# Side-chain swaps in a minibinder against an Enterococcus ToxN/AbiQ family toxin

The target is a ToxN/AbiQ family toxin from an Enterococcus type III toxin-antitoxin system.

Its sequence, possibly a single domain, is: MDRLQLFEIEPTYIDFLKQYDDKIPNHDYDTHDKLYCGVVLIINDLKYLVPLSSFNKRQATNLLIRDRTRNNRVIASLRFCFMIPVLDEVIKIKDFSEETDTNYVALLSKELRYCRTHANEIYAKALEVYSFGTDETHPQYINCCKFKVLE

The site includes a target helix bearing Thr12, Tyr13, Phe16, Gln19 and Tyr20, together with the hydrophobic Leu46, Leu87, Val90, Val149 and Leu150 and the acidic Glu10, Asp15, Asp45 and Glu89.

The starting binder has 93 residues: SRKERSKRALEELKRENPELYKEVRKLKEELRRGENIEKVAKKFVKRIEKIGGMSKKTVFKYLFYIFPLILPRSAAIRLFALLFRLLSSSSSS

Here is the predicted structure of the unmutated complex.
Amino acid sequence: MDRLQLFEIEPTYIDFLKQYDDKIPNHDYDTHDKLYCGVVLIINDLKYLVPLSSFNKRQATNLLIRDRTRNNRVIASLRFCFMIPVLDEVIKIKDFSEETDTNYVALLSKELRYCRTHANEIYAKALEVYSFGTDETHPQYINCCKFKVLE
Amino acid sequence: SRKERSKRALEELKRENPELYKEVRKLKEELRRGENIEKVAKKFVKRIEKIGGMSKKTVFKYLFYIFPLILPRSAAIRLFALLFRLLSSSSSS
Repeated sequence: MDRLQLFEIEPTYIDFLKQYDDKIPNHDYDTHDKLYCGVVLIINDLKYLVPLSSFNKRQATNLLIRDRTRNNRVIASLRFCFMIPVLDEVIKIKDFSEETDTNYVALLSKELRYCRTHANEIYAKALEVYSFGTDETHPQYINCCKFKVLE
Repeated sequence: SRKERSKRALEELKRENPELYKEVRKLKEELRRGENIEKVAKKFVKRIEKIGGMSKKTVFKYLFYIFPLILPRSAAIRLFALLFRLLSSSSSS
């Protein structure tokens, strides 16, 4: 798989998918666009992207992103239960040069570097959570987006 | 029922945008006959561009509500994504 990137997803596409699955996160944050880490999984030519979140608690369906330079404090999480399938037509790579908030750019750079350093763990978690969200008998099934519905 | 909502939505589209209605009907029939979804998307874009006078915003305003009612789920989602790129690019071929 190609090297991990941060993506934006077209808001109209997110809204369209929400007609089928109300677990899909909103795309309109107050200060900054919603960002996703990907590509973490490919199913039938659909690429899965995982939302970045400030949610900082450990769950079976997430991975915490930590800052090694600040005593491994949690700075974000990847919430695989809310990962969504996309096509190239509705995504673009986040362009850091367009951001004027230098603290935000620094945060995003740390998050992206962490994701690339831990890529194998991220790929493994994506596949694991996909299995949770496609097995109706799994305890985590109810917490995941409806992956099969969105495909 | 979904069938009744689908019928009413198509009638409303026919009243409000008869040219787009016609193209949506062709697209649905092509899919029903088993045509390749990427080919169907490209043909739809070419026909919309040939008509002229329809903005991307206008087209997606209607497709957002129509596709879930008239198409199978996977086709609706895939077509919405494909058409978004093809209409945004504007350069047809």

It meets the toxin through helices 4 and 5. Each step makes two swaps in the working design, the best binder so far, and is judged against it. All structures and binding effects described here are computed, and none is an experimental observation.

## Arginine in place of Glu11, leucine in place of Phe84

For this variant, the predicted strength of binding grows greatly. On helix 5, Phe84 rests against the target's Glu10 and Val90, whereas leucine meets its Thr12 and Tyr13. Binder position 11, on helix 1, makes no lasting contact in either form, so a better fit of leucine is the likelier cause, although the swaps are not separated. Both are kept.

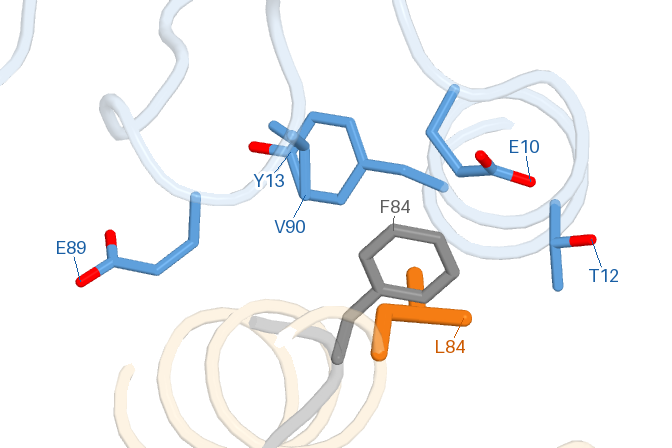
Leucine (orange) in place of Phe84 (gray), with target residues including Thr12, Tyr13 and Val90 in blue. Throughout, dashed lines are the polar contacts of just the one model drawn; the text follows the consensus of the predictions, so the two can differ.

## Glutamine in place of Phe67, tyrosine in place of Phe80

With these swaps, binding drops sharply, per the model. Both phenylalanines, on helices 4 and 5, lie against the target's Phe16, and the variant cannot be placed reliably. Polar groups are plausibly costly to bury in this aromatic cluster.

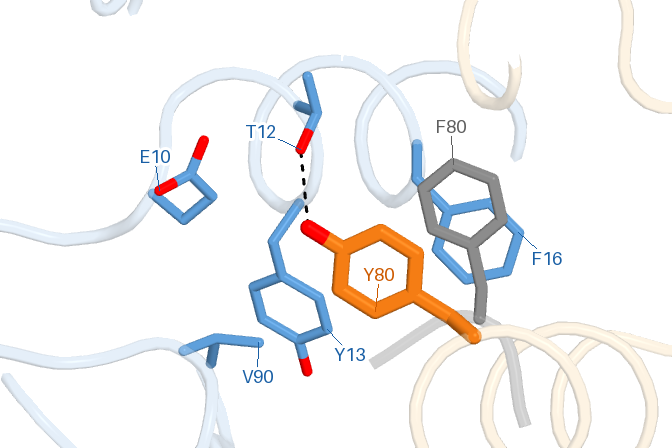
Tyrosine in place of Phe80, with the target's Thr12, Tyr13 and Phe16.

## Tyrosine in place of Leu63, leucine in place of Arg73

The expectation is that this pair weakens binding severely. Tyrosine on helix 4 engages the target's Phe16 more fully, but the binder's Phe67 loses that contact. Leucine on helix 5 keeps arginine's packing against the target's Tyr20 and Val149, yet cannot hydrogen-bond to the Val149 backbone. The added packing apparently does not repay the losses.

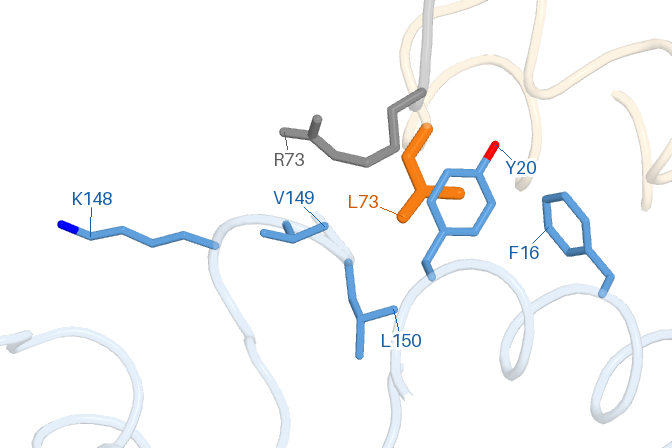
Leucine in place of Arg73, with the target's Tyr20, Val149 and Leu150.

## Glutamine in place of Arg2, isoleucine in place of Leu82

For this variant, the computed strength of binding grows. Glutamine on helix 1 hydrogen-bonds to the target's Gln19, where arginine has no stable partner. Isoleucine on helix 5 only grazes the target's Leu87 and Glu89, while the binder's Ser74 gains a hydrogen bond to the backbone of target Glu151. The new bonds may explain the gain, and both swaps are carried forward.

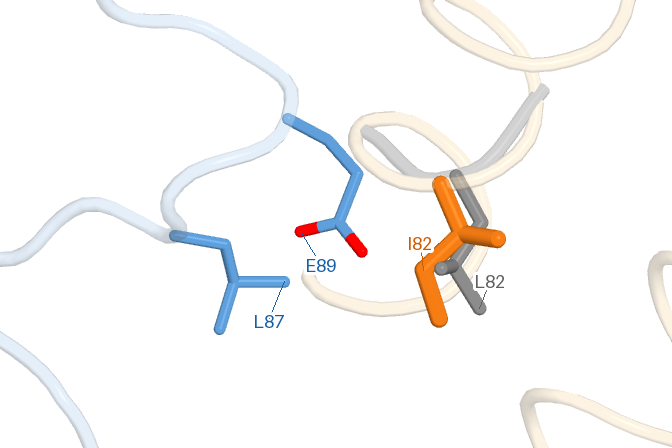
Isoleucine in place of Leu82, with the target's Leu87 and Glu89.

## Leucine in place of Gln2, phenylalanine in place of Arg78

Once these swaps are made, modelled binding drops steeply. Leucine still touches the target's Gln19 but cannot hydrogen-bond to it. On helix 5, phenylalanine retains the target's Leu87 while losing its Leu46 and a hydrogen bond to its Asn44 backbone. Packing alone seems a poor substitute for these polar contacts.

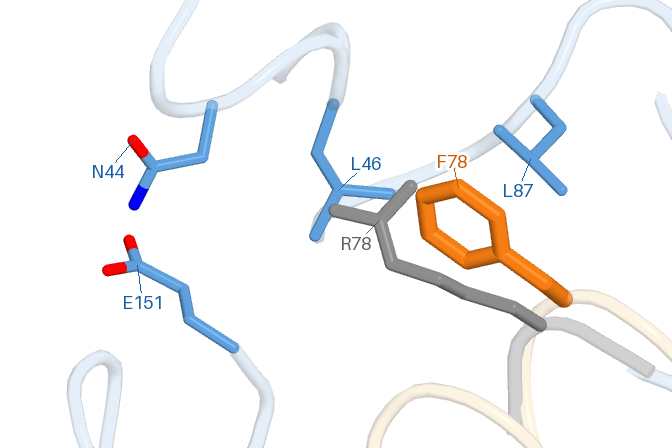
Phenylalanine in place of Arg78, with the target's Asn44, Leu46 and Leu87.

## Leucine in place of Ile77, asparagine in place of Arg85

The prediction is that these swaps weaken binding greatly. Ile77, on helix 5, sits among the target's Tyr13, Phe16, Leu17, Tyr20 and Leu150, and the differently branched leucine misses Tyr13. Asparagine stays against the target's Glu89 but offers no opposing charge. Shape, charge or both may be responsible.

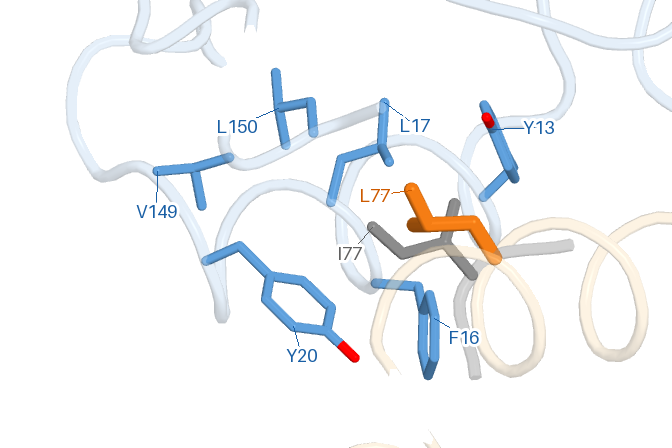
Leucine in place of Ile77, with the target's Tyr13, Phe16, Leu17 and Tyr20.

## Tyrosine in place of Phe64, phenylalanine in place of Tyr65

For this helix 4 variant, predicted binding strength shrinks. Binder position 64 keeps its contacts with the target's Asp15, Phe16 and Gln19, and position 65 gives up only a faint one with Gln19. The cost may be indirect, since the binder's Gln2 and Ser74 both lose their hydrogen bonds.

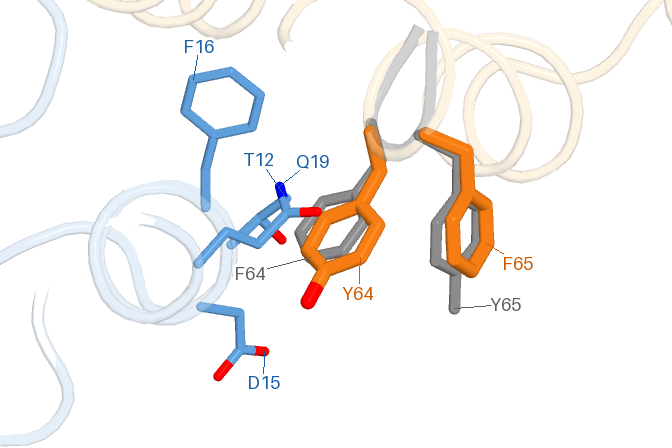
Tyrosine in place of Phe64 and phenylalanine in place of Tyr65, with the target's Asp15, Phe16 and Gln19.

## Arginine in place of Glu38, histidine in place of Phe64

With this pair, binding rises, per the model. On helix 3, Glu38 holds a negative charge near the target's Glu89, and arginine turns that likely repulsion into a salt bridge. Histidine leaves the target's Phe16 but adds a hydrogen bond to its Gln19. The binder's Arg78 also gains a salt bridge to target Asp45, and Arg85 a hydrogen bond to the backbone of target Asp88. Better polar pairing probably underlies the gain, and both swaps enter the working design.

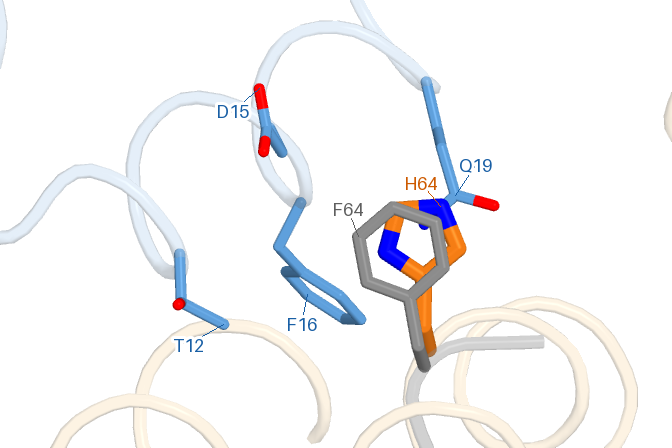
Histidine in place of Phe64, with the target's Asp15, Phe16 and Gln19.

## Arginine in place of His64, tyrosine in place of Ile82

These swaps are expected to weaken binding. Arginine forms a salt bridge with the target's Asp15 but forfeits both hydrogen bonds to its Gln19. Tyrosine meets the target's Glu89 instead of its Leu87. The new charge pair appears insufficient to offset what is displaced.

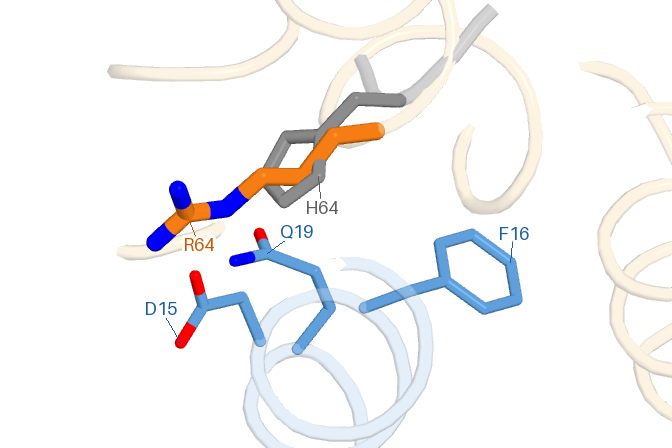
Arginine in place of His64, with the target's Asp15, Phe16 and Gln19.

## Arginine in place of Phe80, methionine in place of Arg85

For this variant, computed binding strength shrinks drastically. No dependable bound arrangement emerges, leaving only the old contacts as evidence. A charge arrives where Phe80 covers the target's Thr12 and Phe16, and another disappears from beside its Glu89; either change could be harmful.

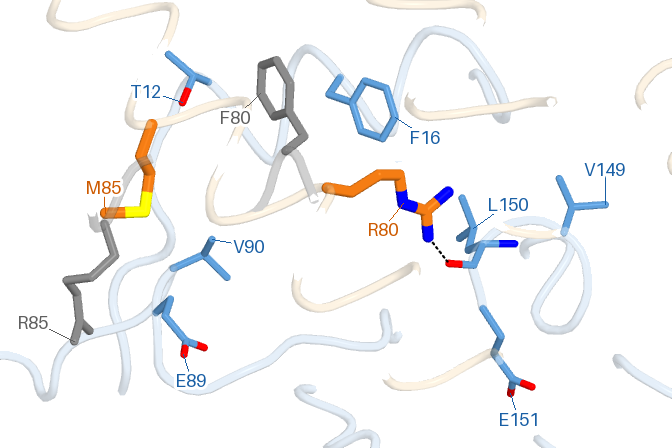
Arginine in place of Phe80 and methionine in place of Arg85, with the target's Thr12, Phe16 and Glu89.

## Serine in place of Arg78, histidine in place of Leu84

When these are tried, modelled binding drops sharply. The short serine loses the salt bridge to the target's Asp45 and the contact with its Leu46. Histidine hydrogen-bonds to the target's Thr12 but abandons its Tyr13 and Val90, so lost hydrophobic contact probably compounds the lost charge.

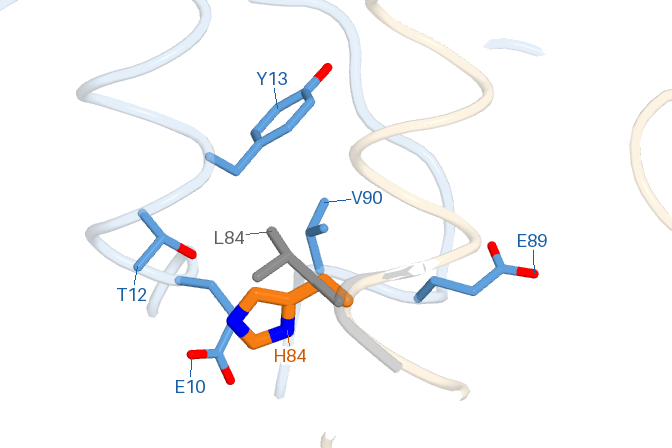
Histidine in place of Leu84, with the target's Thr12, Tyr13 and Val90.

## Tyrosine in place of Phe67, serine in place of Ala81

The prediction is that this pair weakens binding severely. Each swap merely adds a hydroxyl, yet the complex can no longer be modelled with confidence. Phe67 faces the target's Phe16, and Ala81, on helix 5, faces its Tyr13; these spots may lack room or partners for a hydroxyl.

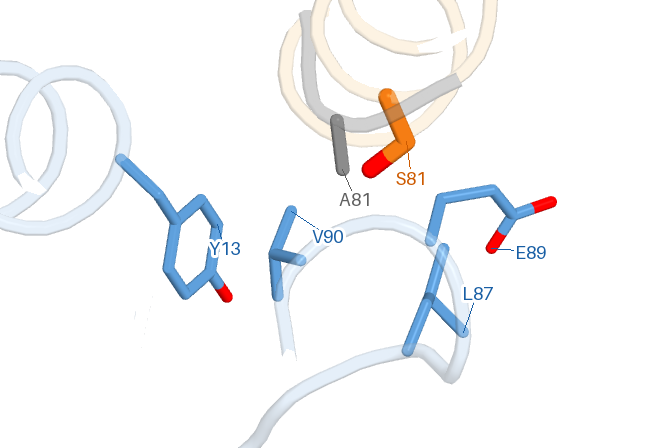
Serine in place of Ala81, with the target's Tyr13, Leu87 and Val90.

## Leucine in place of Arg73, lysine in place of Ile82

For this variant, predicted binding strength shrinks greatly. Leucine again lacks the hydrogen bond to the target's Val149, and lysine leaves its Leu87 without finding another partner. The damage seems to spread, as the binder's Arg38 loses its salt bridge and Gln2 and His64 each lose a hydrogen bond to target Gln19.

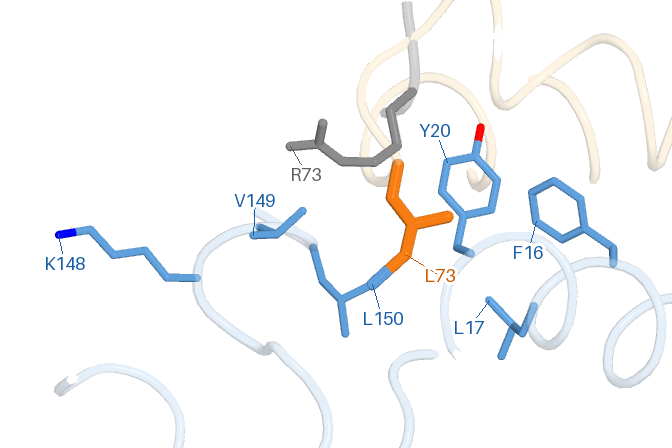
Leucine in place of Arg73, with the target's Tyr20, Val149 and Leu150.

## Phenylalanine in place of Ala81, aspartate in place of Arg85

With these swaps, binding drops steeply, per the model. The binder's placement becomes too uncertain to read contacts from. Phenylalanine may crowd the target's Tyr13, and aspartate would be expected to repel its Glu89.

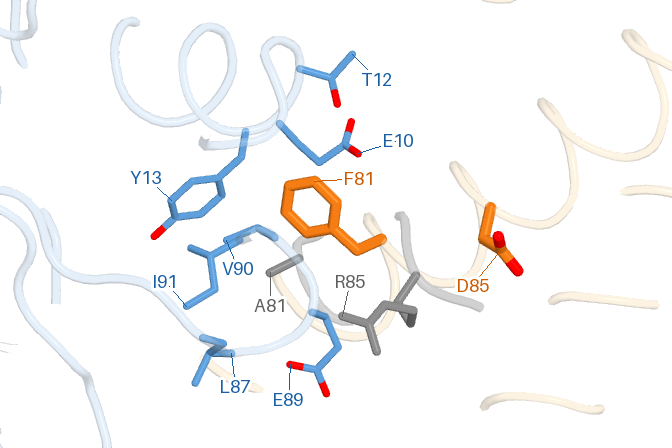
Phenylalanine in place of Ala81 and aspartate in place of Arg85, with the target's Tyr13, Leu87 and Glu89.

## Isoleucine in place of Leu63, methionine in place of Arg73

The expectation is that this pair weakens binding. Isoleucine, like leucine, only brushes the target's Phe16. Methionine lies against the target's Tyr20 and Phe147 but makes no bond to its Val149 backbone. Every variant lacking Arg73 shares that loss, which suggests the bond matters, though none isolates it.

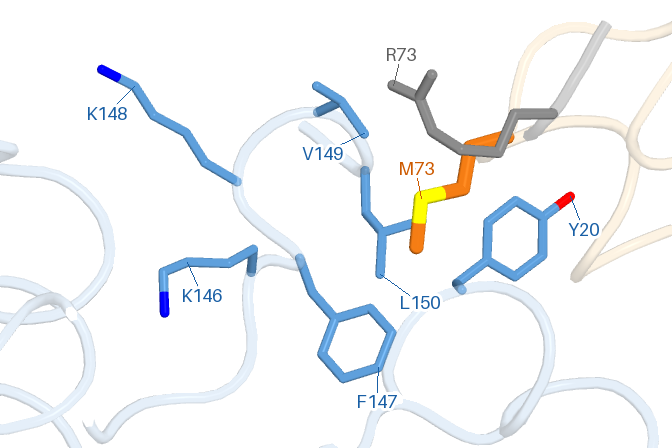
Methionine in place of Arg73, with the target's Tyr20, Phe147 and Val149.

## Glutamine in place of Pro68, tryptophan in place of Leu84

For this variant, computed binding strength shrinks by a wide margin. On helix 4, glutamine trades proline's contact with the target's Phe16 for its Gln19. Tryptophan hydrogen-bonds to the target's Glu10 but, like histidine, misses its Tyr13 and Val90. Both swaps sacrifice hydrophobic contacts, a likely cause of the decline.

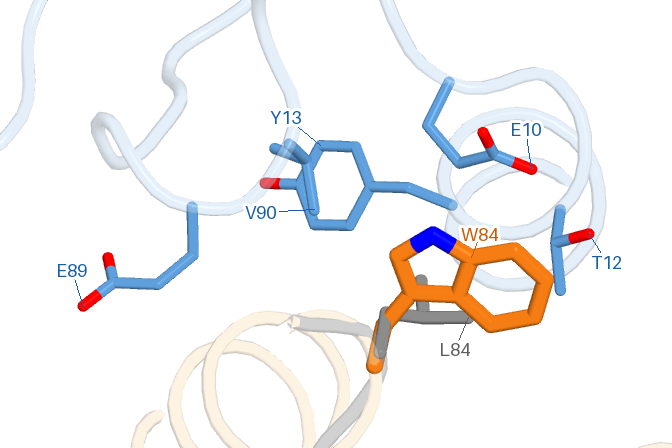
Tryptophan in place of Leu84, with the target's Glu10, Tyr13 and Val90.

## The final design and what the target wants

The best design emerges from the eighth step and is predicted to bind far more strongly than the starting binder, through a confidently modelled interface. Its new residues are Gln2, Arg11, Arg38, His64, Ile82 and Leu84.

Its sequence is: SQKERSKRALRELKRENPELYKEVRKLKEELRRGENIRKVAKKFVKRIEKIGGMSKKTVFKYLHYIFPLILPRSAAIRLFAILLRLLSSSSSS

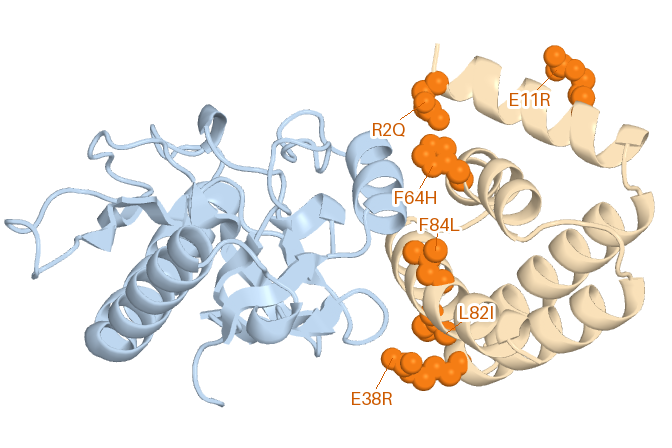
The final complex, with the target pale blue, the binder pale orange and side chains that differ from the start as orange spheres.

The predictions favor a closely fitted nonpolar center, with the binder's Phe67, Pro68, Ile77 and Phe80 around target Phe16, a small Ala81 and an aliphatic Leu84 against target Tyr13, and Ile82 on target Leu87. Around it they favor hydrogen bonds, from the binder's Gln2 and His64 to target Gln19, and from Arg73 and Ser74 to the target backbone at Val149 and Glu151. They also favor positive charge opposite the acidic loops, with the binder's Arg38 and Arg85 near target Glu89 and Arg78 near target Asp45.

Because the swaps come in pairs, each preference remains an inference. Taken together, the predictions argue against polar groups in the center, rings at binder positions 81 and 84, negative charge near target Glu89, and trading an established hydrogen bond for packing alone.